The target was a bacterial four-helix bundle protein, possibly a single domain of a larger one. Its site brought together the start of the chain, a loop in the middle and parts of several helices. The starting design was a 64-residue minibinder.

Target sequence: MGVIKRFEDLVAWQEARKLSQAIRALCRQGALAKDYALCDQLRRASASAMTNIAEGFDNESRAEFGRFLTIARRSVVEVQSLLYTALDDGLIDESTFRHHYNMAGRTKSIIHNLRRSLNMNTKRIAESPATYATIDTPDTIDTIDTPDTTDTNDTHDTT

Starting design: MMSKEEKELEKLKDRVTIQFIIKDHNASIRGDKKRRKELSKEYDEFLKKRNEYRKKHFPESVKQ

Folding the sequences together gives this model.
């Protein structure tokens, strides 16, 4: 596998794109489609995740890439929060909520893992590459007992 | 304190490191443990060559 030259080759971007496509499709259907303000917020947040990953990739700095990934992850969290609003207002059913919430959770986890890897010491990466990529994508039914999945993060980066 | 040439070497390290991180991240998502080991070995070799180059060309920056 040669040099990665395009943001389209990042799994994190691919997952954010899938989420954005699902959110846009959701916003075209049923009662949710009639709540124009909520749909606008959902579309903007999911698109922001994609654009920040792409913009972060275009940088040659680990710190700047990490900063954009932080923004992207926050945008995915915003999608999850807005999905609760759609559920609570009866605009989507629980099955639809759970599907999109879990898709966002997968996207969030993938972005989080990439960001963590960017913060690791270069020597530590070379010595223990498996440890900096410790989280595979969450994808089990066990993560759906509550909508709040594996979003306990290490907040060493509080900036 | 760093010369222009040393700053360019650090930029190269950053680019190579980002490439390694992205490739390893993609391999991790795919569950490709063999590819992850290959990437780690390639990155270690890069760091060794870079460290040897720094010792030879920027000895003042490489403190013992």
């Amino acid at each position: 596998m040669g040099v990665i030259k395009r943001f389209e080759d990042l799994v994190a971007w691919q997952e954010a794109r899938k989420l954005s496509q699902a959110i846009r499709a959701l916003c075209r259907q049923g009662a949710l489609a009639k709540d124009y303000a909520l749909c606008d917020q959902l579309r903007r947040a999911s698109a922001s995740a994609m654009t920040n990953i792409a913009e972060g990739f275009d940088n040659e700095s680990r710190a700047e890439f990490g900063r954009f990934l932080t923004i992207a992850r926050r945008s995915v969290v915003e999608v999850q929060s807005l999905l609760y609003t759609a559920l609570d207002d009866g605009l989507i059913d629980e099955s639809t909520f759970r599907h999109h919430y879990n898709m966002a959770g997968r996207t969030k986890s993938i972005i989080h893992n990439l960001r963590r890897s960017l913060n690791m010491n270069t020597k530590r990466i070379a010595e223990s590459p498996a440890t900096y990529a410790t989280i595979d994508t969450p994808d089990t039914i066990d993560t759906i007992d509550t909508p709040d999945t594996t979003d306990t993060n290490d907040t060493h980066d509080t900036t | 304190m760093m010369s222009k040439e040393e700053k360019e070497l650090e930029k190269l390290k950053d680019r190579v490191t980002i490439q390694f991180i992205i490739k390893d991240h993609n391999a991790s998502i795919r569950g490709d443990k063999k590819r992850r080991k290959e990437l780690s070995k390639e990155y270690d070799e890069f760091l060794k060559k870079r460290n040897e180059y720094r010792k030879k060309h920027f000895p003042e920056s490489v403190k013992q």

Every structure and every change in binding described here came from computation, and none was measured.

The binder lay against the site mainly through its first helix. Its Ile18, Ile21 and Ile22 met a largely hydrophobic surface, while its Gln19, Lys23, His25 and Asn26 made hydrogen bonds to the target's backbone. Each step mutated the running best, and mutated positions always belong to the binder.

The first step changed lysine 23 to leucine. The lysine had hydrogen-bonded to the backbone of target Gly2 and rested on Ile4. Introducing leucine was predicted to raise binding, and the mutation was carried forward. Leu23 lay against both Gly2 and Ile4, and the binder's Phe20 and Leu39 picked up target Met1. A compact nonpolar side chain probably suited this greasy end of the target well enough to outweigh the lost hydrogen bond.

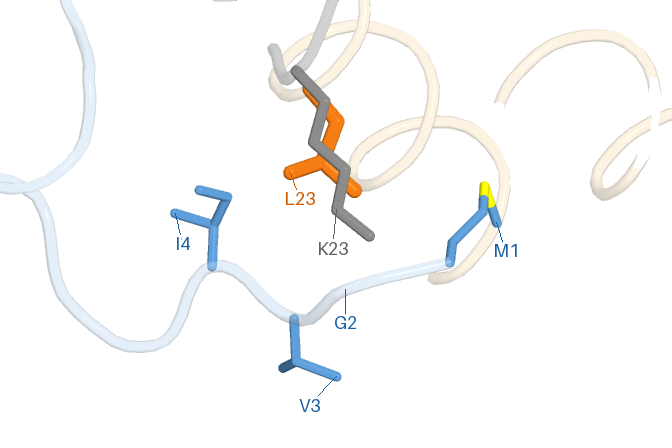
Lysine 23 to leucine beside target Met1, Gly2, Val3 and Ile4, with the old side chain in gray, the new one in orange and the target's residues in blue. The close-ups each come from a single predicted structure, whose polar contacts are dashed; the discussion ignores those that don't recur across predictions.

Step two changed glutamine 19, which touched target Ile4 and hydrogen-bonded to its backbone, to tyrosine. Set against the running best, the variant's predicted binding was judged worse. Tyr19 reached target Phe57 but gave up both interactions with Ile4, and the binder's second helix lost contacts with Met1. The ring apparently could not replace a slim amide able to satisfy the target's backbone.

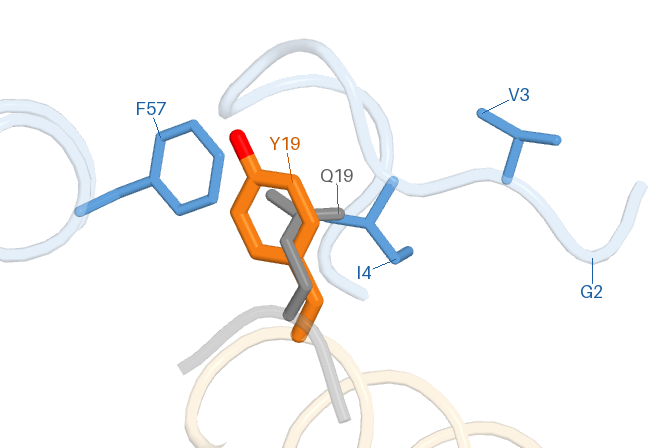
Glutamine 19 to tyrosine near target Gly2, Val3, Ile4 and Phe57.

Step three changed the same glutamine 19 to leucine, and tyrosine 43, which lay on target Met1 and Thr122, to serine. With this pair, the modelled complex seemed more loosely bound. Leu19 still touched Ile4, but its side chain could not hydrogen-bond, and the small Ser43 only grazed target Ile125. Either loss could have been responsible.

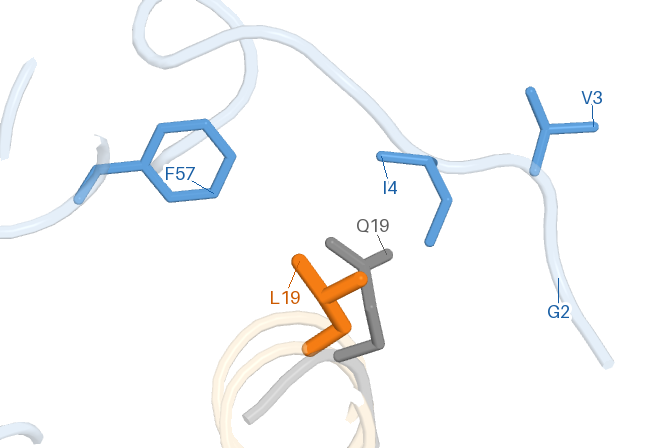
Glutamine 19 to leucine among target Gly2, Val3, Ile4 and Phe57.

Step four changed isoleucine 22 to glutamine and arginine 36 to glutamine. The isoleucine sat among target Ile4, Leu10, Phe57 and Phe65, while the arginine only brushed the region around Pro129. Introducing these mutations was expected to lower binding. The binder shifted, Gln22 no longer reached Ile4, Gln36 made no lasting contact, and the binder's Gln19 lost its hold on Ile4. Burying a polar amide in so hydrophobic a pocket was the likelier cost.

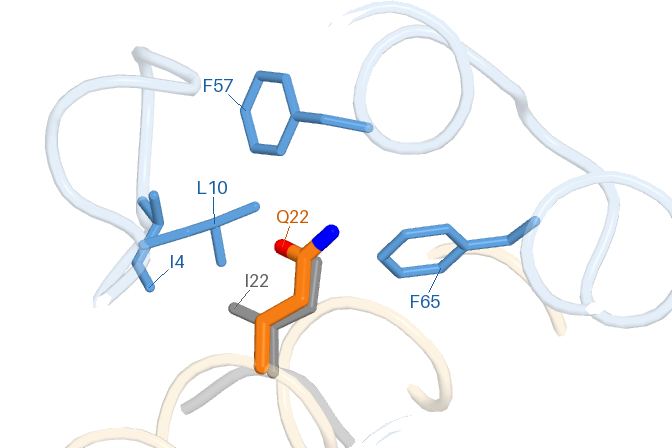
Isoleucine 22 to glutamine among target Ile4, Leu10, Phe57 and Phe65.

Step five changed glutamine 19 to leucine, aspartate 24 to phenylalanine and serine 40 to alanine. Gln19 held target Ile4, whereas the other two only skimmed Ile125 and Ala126, respectively. In the computed comparison with the running best, binding was judged worse. Leu19 touched target Ile4 and Phe57, Phe24 found Tyr132, and Ala40 had no steady partner. The added nonpolar contact may not have repaid the missing backbone bond and the contacts lost with target Met1 and Arg62.

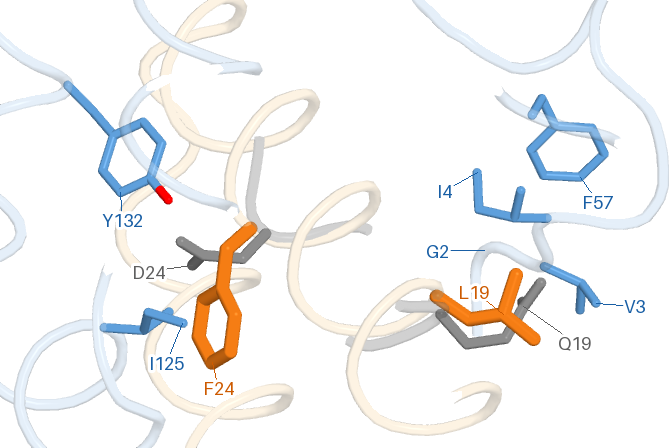
Glutamine 19 to leucine and aspartate 24 to phenylalanine, with target Ile4, Phe57, Ile125 and Tyr132.

Step six changed aspartate 14 to glutamate, isoleucine 18 to methionine and histidine 25 to aspartate. Asp14 lightly touched target Glu60, and Ile18 lay on Ser61, Arg62 and Phe65. His25 hydrogen-bonded to the backbone of target Ile110 and nestled against that residue, Asn113 and Leu114. With all three, the predicted complex seemed far more loosely bound. The binder could not be placed reliably, so there were no new contacts to interpret. A charge beside Ile110 and Leu114 was a plausible cause, though it was not tested alone.

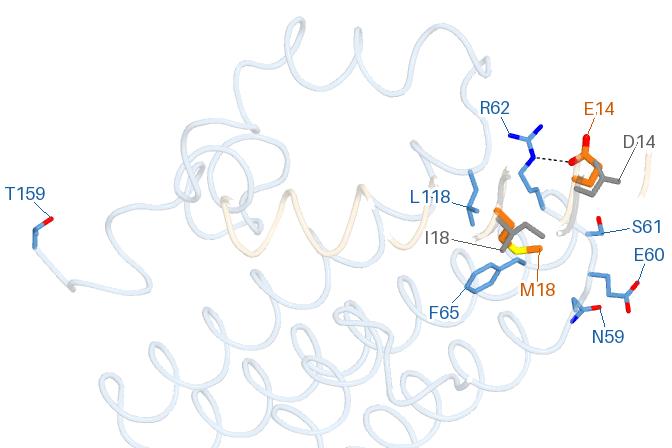
Isoleucine 18 to methionine and aspartate 14 to glutamate near target Glu60, Ser61, Arg62 and Phe65.

Step seven changed histidine 25, the partner of target Ile110, Asn113 and Leu114, to valine, and arginine 35, at the fringe of Met1 and Gly2, to leucine. Introducing the pair was predicted to weaken binding. Val25 kept only Leu114, and Leu35 made no stable contact. Valine probably lacked the reach and the polar ring with which histidine had engaged that target helix.

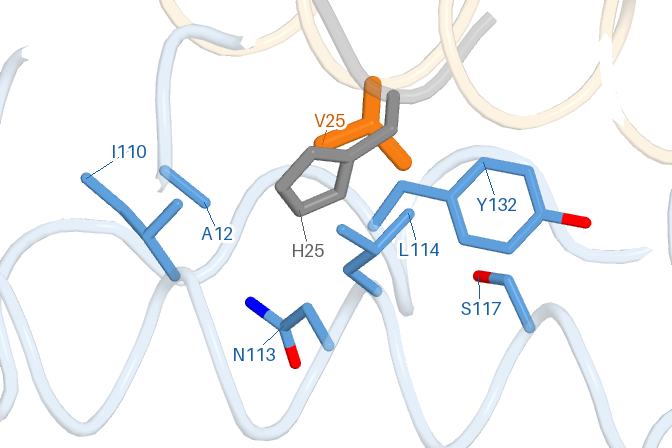
Histidine 25 to valine facing target Ile110, Asn113 and Leu114.

Step eight changed aspartate 14 to serine, serine 28 to tryptophan and tyrosine 43 to serine. Asp14 grazed target Glu60, Ser28 had no steady partner, and Tyr43 lay on Met1 and Thr122. Compared with the running best, the variant's modelled binding was judged worse. Ser14 bonded to the backbone of target Glu60, and Trp28 met Asn113 and Ile135, bonding to the latter's backbone. However, the binder moved and Ser43 lost touch with the target. The new contacts at the edge may have come at the expense of the existing fit.

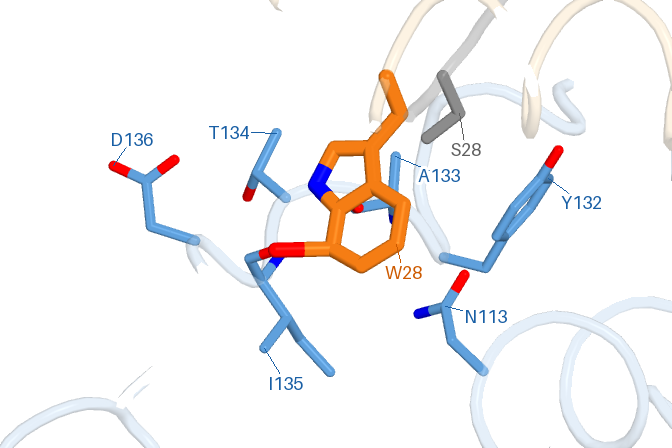
Serine 28 to tryptophan near target Asn113, Tyr132 and Ile135.

Step nine changed lysine 13, which had no regular contact, to phenylalanine, and leucine 23, on target Gly2 and Ile4, to glutamate. With these mutations, the computed complex seemed less tightly bound. Phe13 found no partner and Glu23 hardly reached Gly2 or Ile4, although the binder's Asp14 gained a salt bridge to target Arg62. As in step one, position 23 appeared to prefer a nonpolar side chain to a charged one.

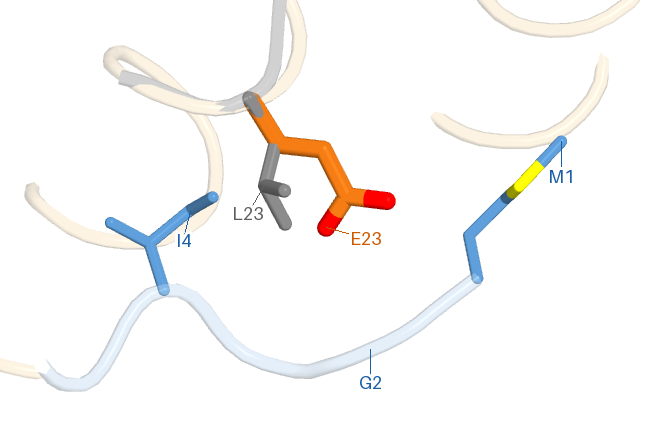
Leucine 23 to glutamate beside target Met1, Gly2 and Ile4.

Step ten changed threonine 17 to serine, isoleucine 21 to glutamine and arginine 35 to glutamine. Thr17 rested on target Arg62, Ile21 on Ser117, Leu118 and Ile125, and Arg35 just reached Met1 and Gly2. Introducing the three was expected to reduce binding. In a shifted pose, Ser17 and Gln21 both hydrogen-bonded to Arg62, Gln21 also bonded to the backbone of target Ser117 and Met120, and Gln35 had no steady contact. Of Ile21's packing partners, only Leu118 remained. Polar groups must shed water to form such bonds, so these may have been worth less than the packing they replaced.

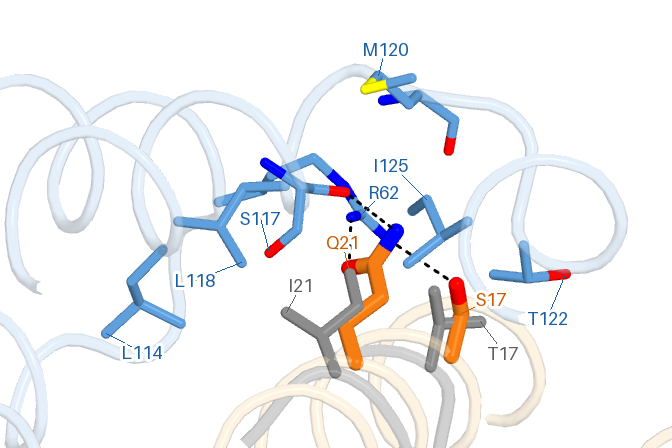
Isoleucine 21 to glutamine and threonine 17 to serine, with target Arg62, Ser117, Leu118, Met120 and Ile125.

Step eleven changed glutamine 19, bonded to target Ile4, to leucine, and arginine 35, loosely beside Met1 and Gly2, to tyrosine. Weighed against the running best, predicted binding was judged far worse. No dependable pose emerged. Leu19 had appeared in two milder setbacks, so Tyr35 or the combination may have added to the damage, but no contacts were available to explain it.

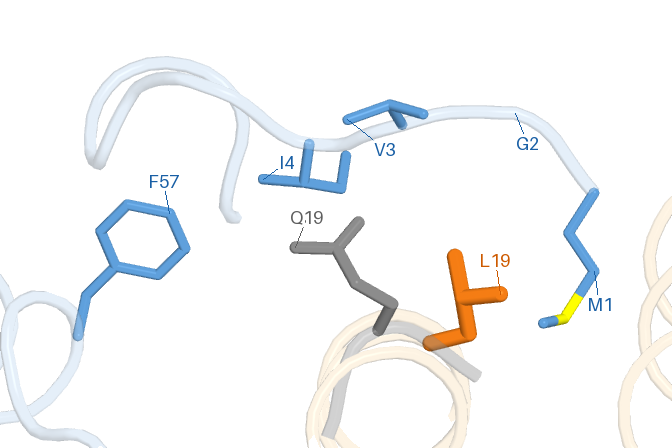
Glutamine 19 to leucine, with the variant laid onto the earlier design's pose near target Val3, Ile4 and Phe57.

Step twelve changed valine 16 to serine, isoleucine 21 to tryptophan and lysine 33 to arginine. Val16 skimmed target Met1, Ile21 lay on Ser117, Leu118 and Ile125, and Lys33 had no steady partner. With this set, the modelled complex seemed much more loosely bound. Again the binder's position was uncertain. Tryptophan may have been too bulky for the space isoleucine filled, although the other mutations could have contributed.

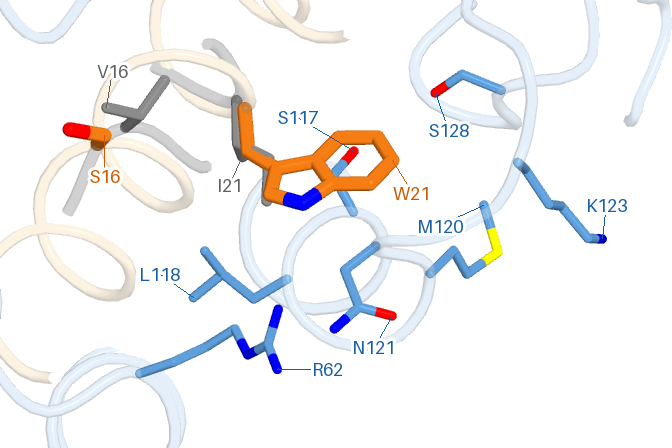
Isoleucine 21 to tryptophan and valine 16 to serine near target Arg62, Ser117, Leu118 and Met120.

Step thirteen changed phenylalanine 20 to tyrosine and asparagine 26 to glutamine. Phe20 touched target Met1, while Asn26 hydrogen-bonded to the backbone of Asp9 and Val11 and leaned on Val11. Introducing both was predicted to strengthen binding, and they joined the running best. Gln26 kept those interactions and added target Leu10, whereas Tyr20 had no steady contact in this model. Glutamine's extra methylene plausibly improved packing without sacrificing the amide, but the two effects were not separated.

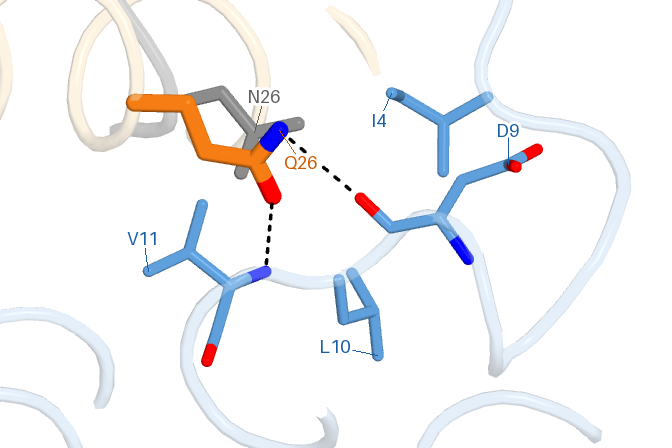
Asparagine 26 to glutamine beside target Asp9, Leu10 and Val11.

Step fourteen changed aspartate 14 to glutamate, arginine 35 to leucine and aspartate 44 to asparagine. Asp14 only brushed target Glu60, Arg35 did the same with Met1, and Asp44 had no regular partner. Against the running best, the variant's computed binding was judged better, and all three were kept. The pose shifted, and Glu14 lay against target Arg62, forming a salt bridge and a bond to its backbone. Leu35 made no lasting contact and Asn44 grazed Ala126, while the binder's Leu23 and Leu39 gained target Met1. The longer acid's reach offered the clearest explanation, though the credit was shared. Glu14 and Leu35 had each appeared in a losing variant, which suggested that their companions there had been the problem.

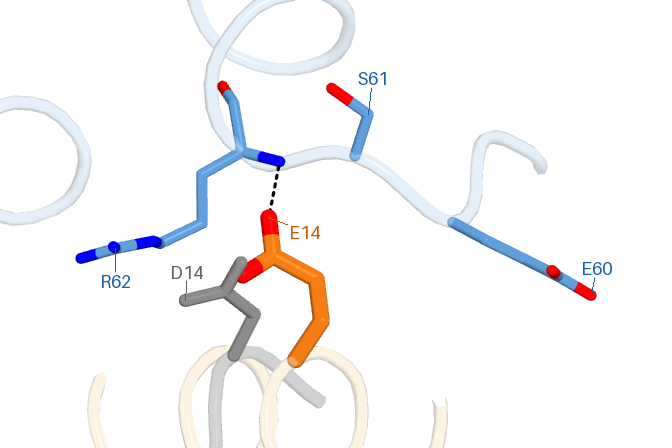
Aspartate 14 to glutamate beside target Glu60, Ser61 and Arg62.

Step fifteen changed glutamine 26 to asparagine and leucine 35 to arginine. Gln26 held target Asp9, Leu10 and Val11, while Leu35 had no steady contact. With these reversions, the predicted complex seemed more loosely bound. Asn26 kept the backbone bonds but lost Leu10, Arg35 scarcely touched Met1 and Gly2, and the binder's Leu23 slipped off Met1. This agreed with a preference for the longer amide at 26, although position 35 could also have mattered.

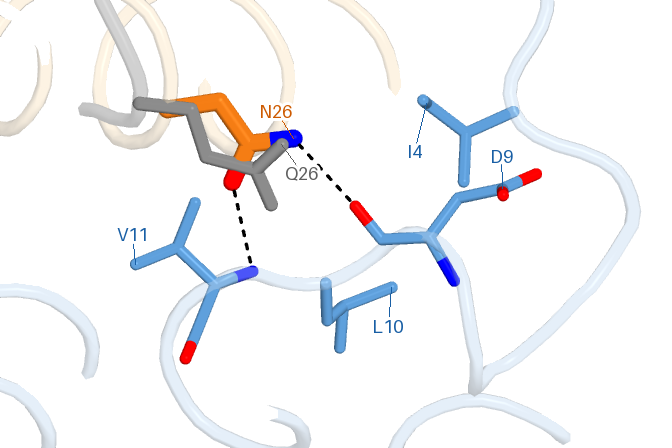
Glutamine 26 to asparagine beside target Asp9, Leu10 and Val11.

Step sixteen changed glutamine 19 to tryptophan, isoleucine 21 to valine and serine 40 to aspartate. Gln19 held target Ile4, Ile21 lay on Ser117, Leu118 and Ile125, and Ser40 touched Pro129. Introducing these mutations was expected to lower binding sharply. The binder moved, the shorter Val21 lost Ile125, and Asp40 lost Pro129. Trp19 touched target Val3 and Ile4 and still made a backbone bond to Ile4, so that bond alone was not enough. Added bulk at 19 and reduced packing elsewhere may together have spoiled the fit.

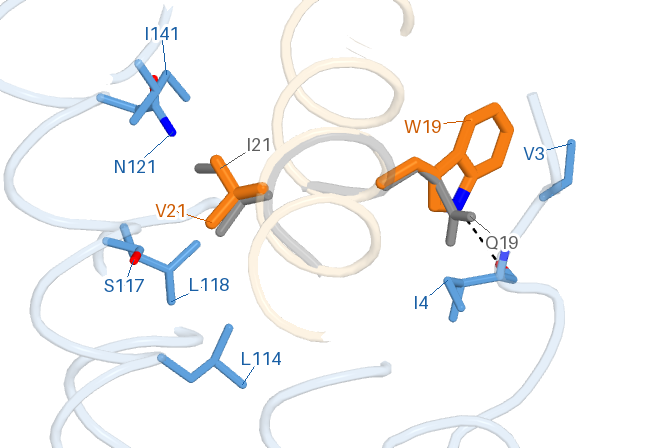
Isoleucine 21 to valine and glutamine 19 to tryptophan, with the old binder laid onto the new pose near target Val3, Ile4, Ser117 and Leu118.

The best design overall came from step fourteen and carried Glu14, Tyr20, Leu23, Gln26, Leu35 and Asn44. It was predicted to bind far better than the start, and its interface was modelled with confidence.

Final design: MMSKEEKELEKLKERVTIQYIILDHQASIRGDKKLRKELSKEYNEFLKKRNEYRKKHFPESVKQ

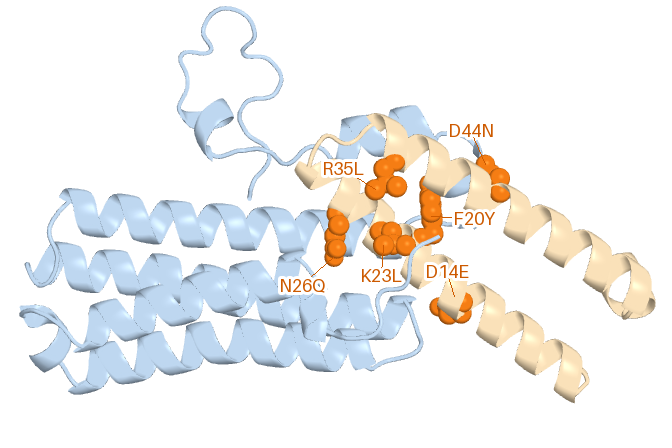
The whole final complex, with the target in pale blue, the binder in pale orange and the side chains that differ from the start as orange spheres.

The predictions favored a binder whose first helix combined hydrophobic packing with well-placed bonds to the target's backbone. The nonpolar core was Ile22 among target Ile4, Leu10, Phe57 and Phe65, Ile21 on Ser117, Leu118 and Ile125, and Leu23 on Met1, Gly2 and Ile4. Ile18, against target Ser61 and Arg62, and Ile29, against Val11 and Ile110, flanked it. The favored polar anchors were Gln19 for the backbone of target Ile4, His25 for that of Ile110, Gln26 for those of Asp9 and Val11, and Glu14 for Arg62. The binder's second helix added support, including Tyr43 on target Ile125 and a salt bridge from Arg36 to Asp136.

The predictions disfavored variants with charge at 23, a polar residue at 21 or 22, a larger or smaller side chain at 21, serine at 43, or any tested replacement for Gln19 or His25. Only Leu23 and Tyr19 were tried alone, so the other preferences were less certain. New hydrogen bonds or aromatic contacts generally did not improve predicted binding when they came at the expense of the existing core and anchors.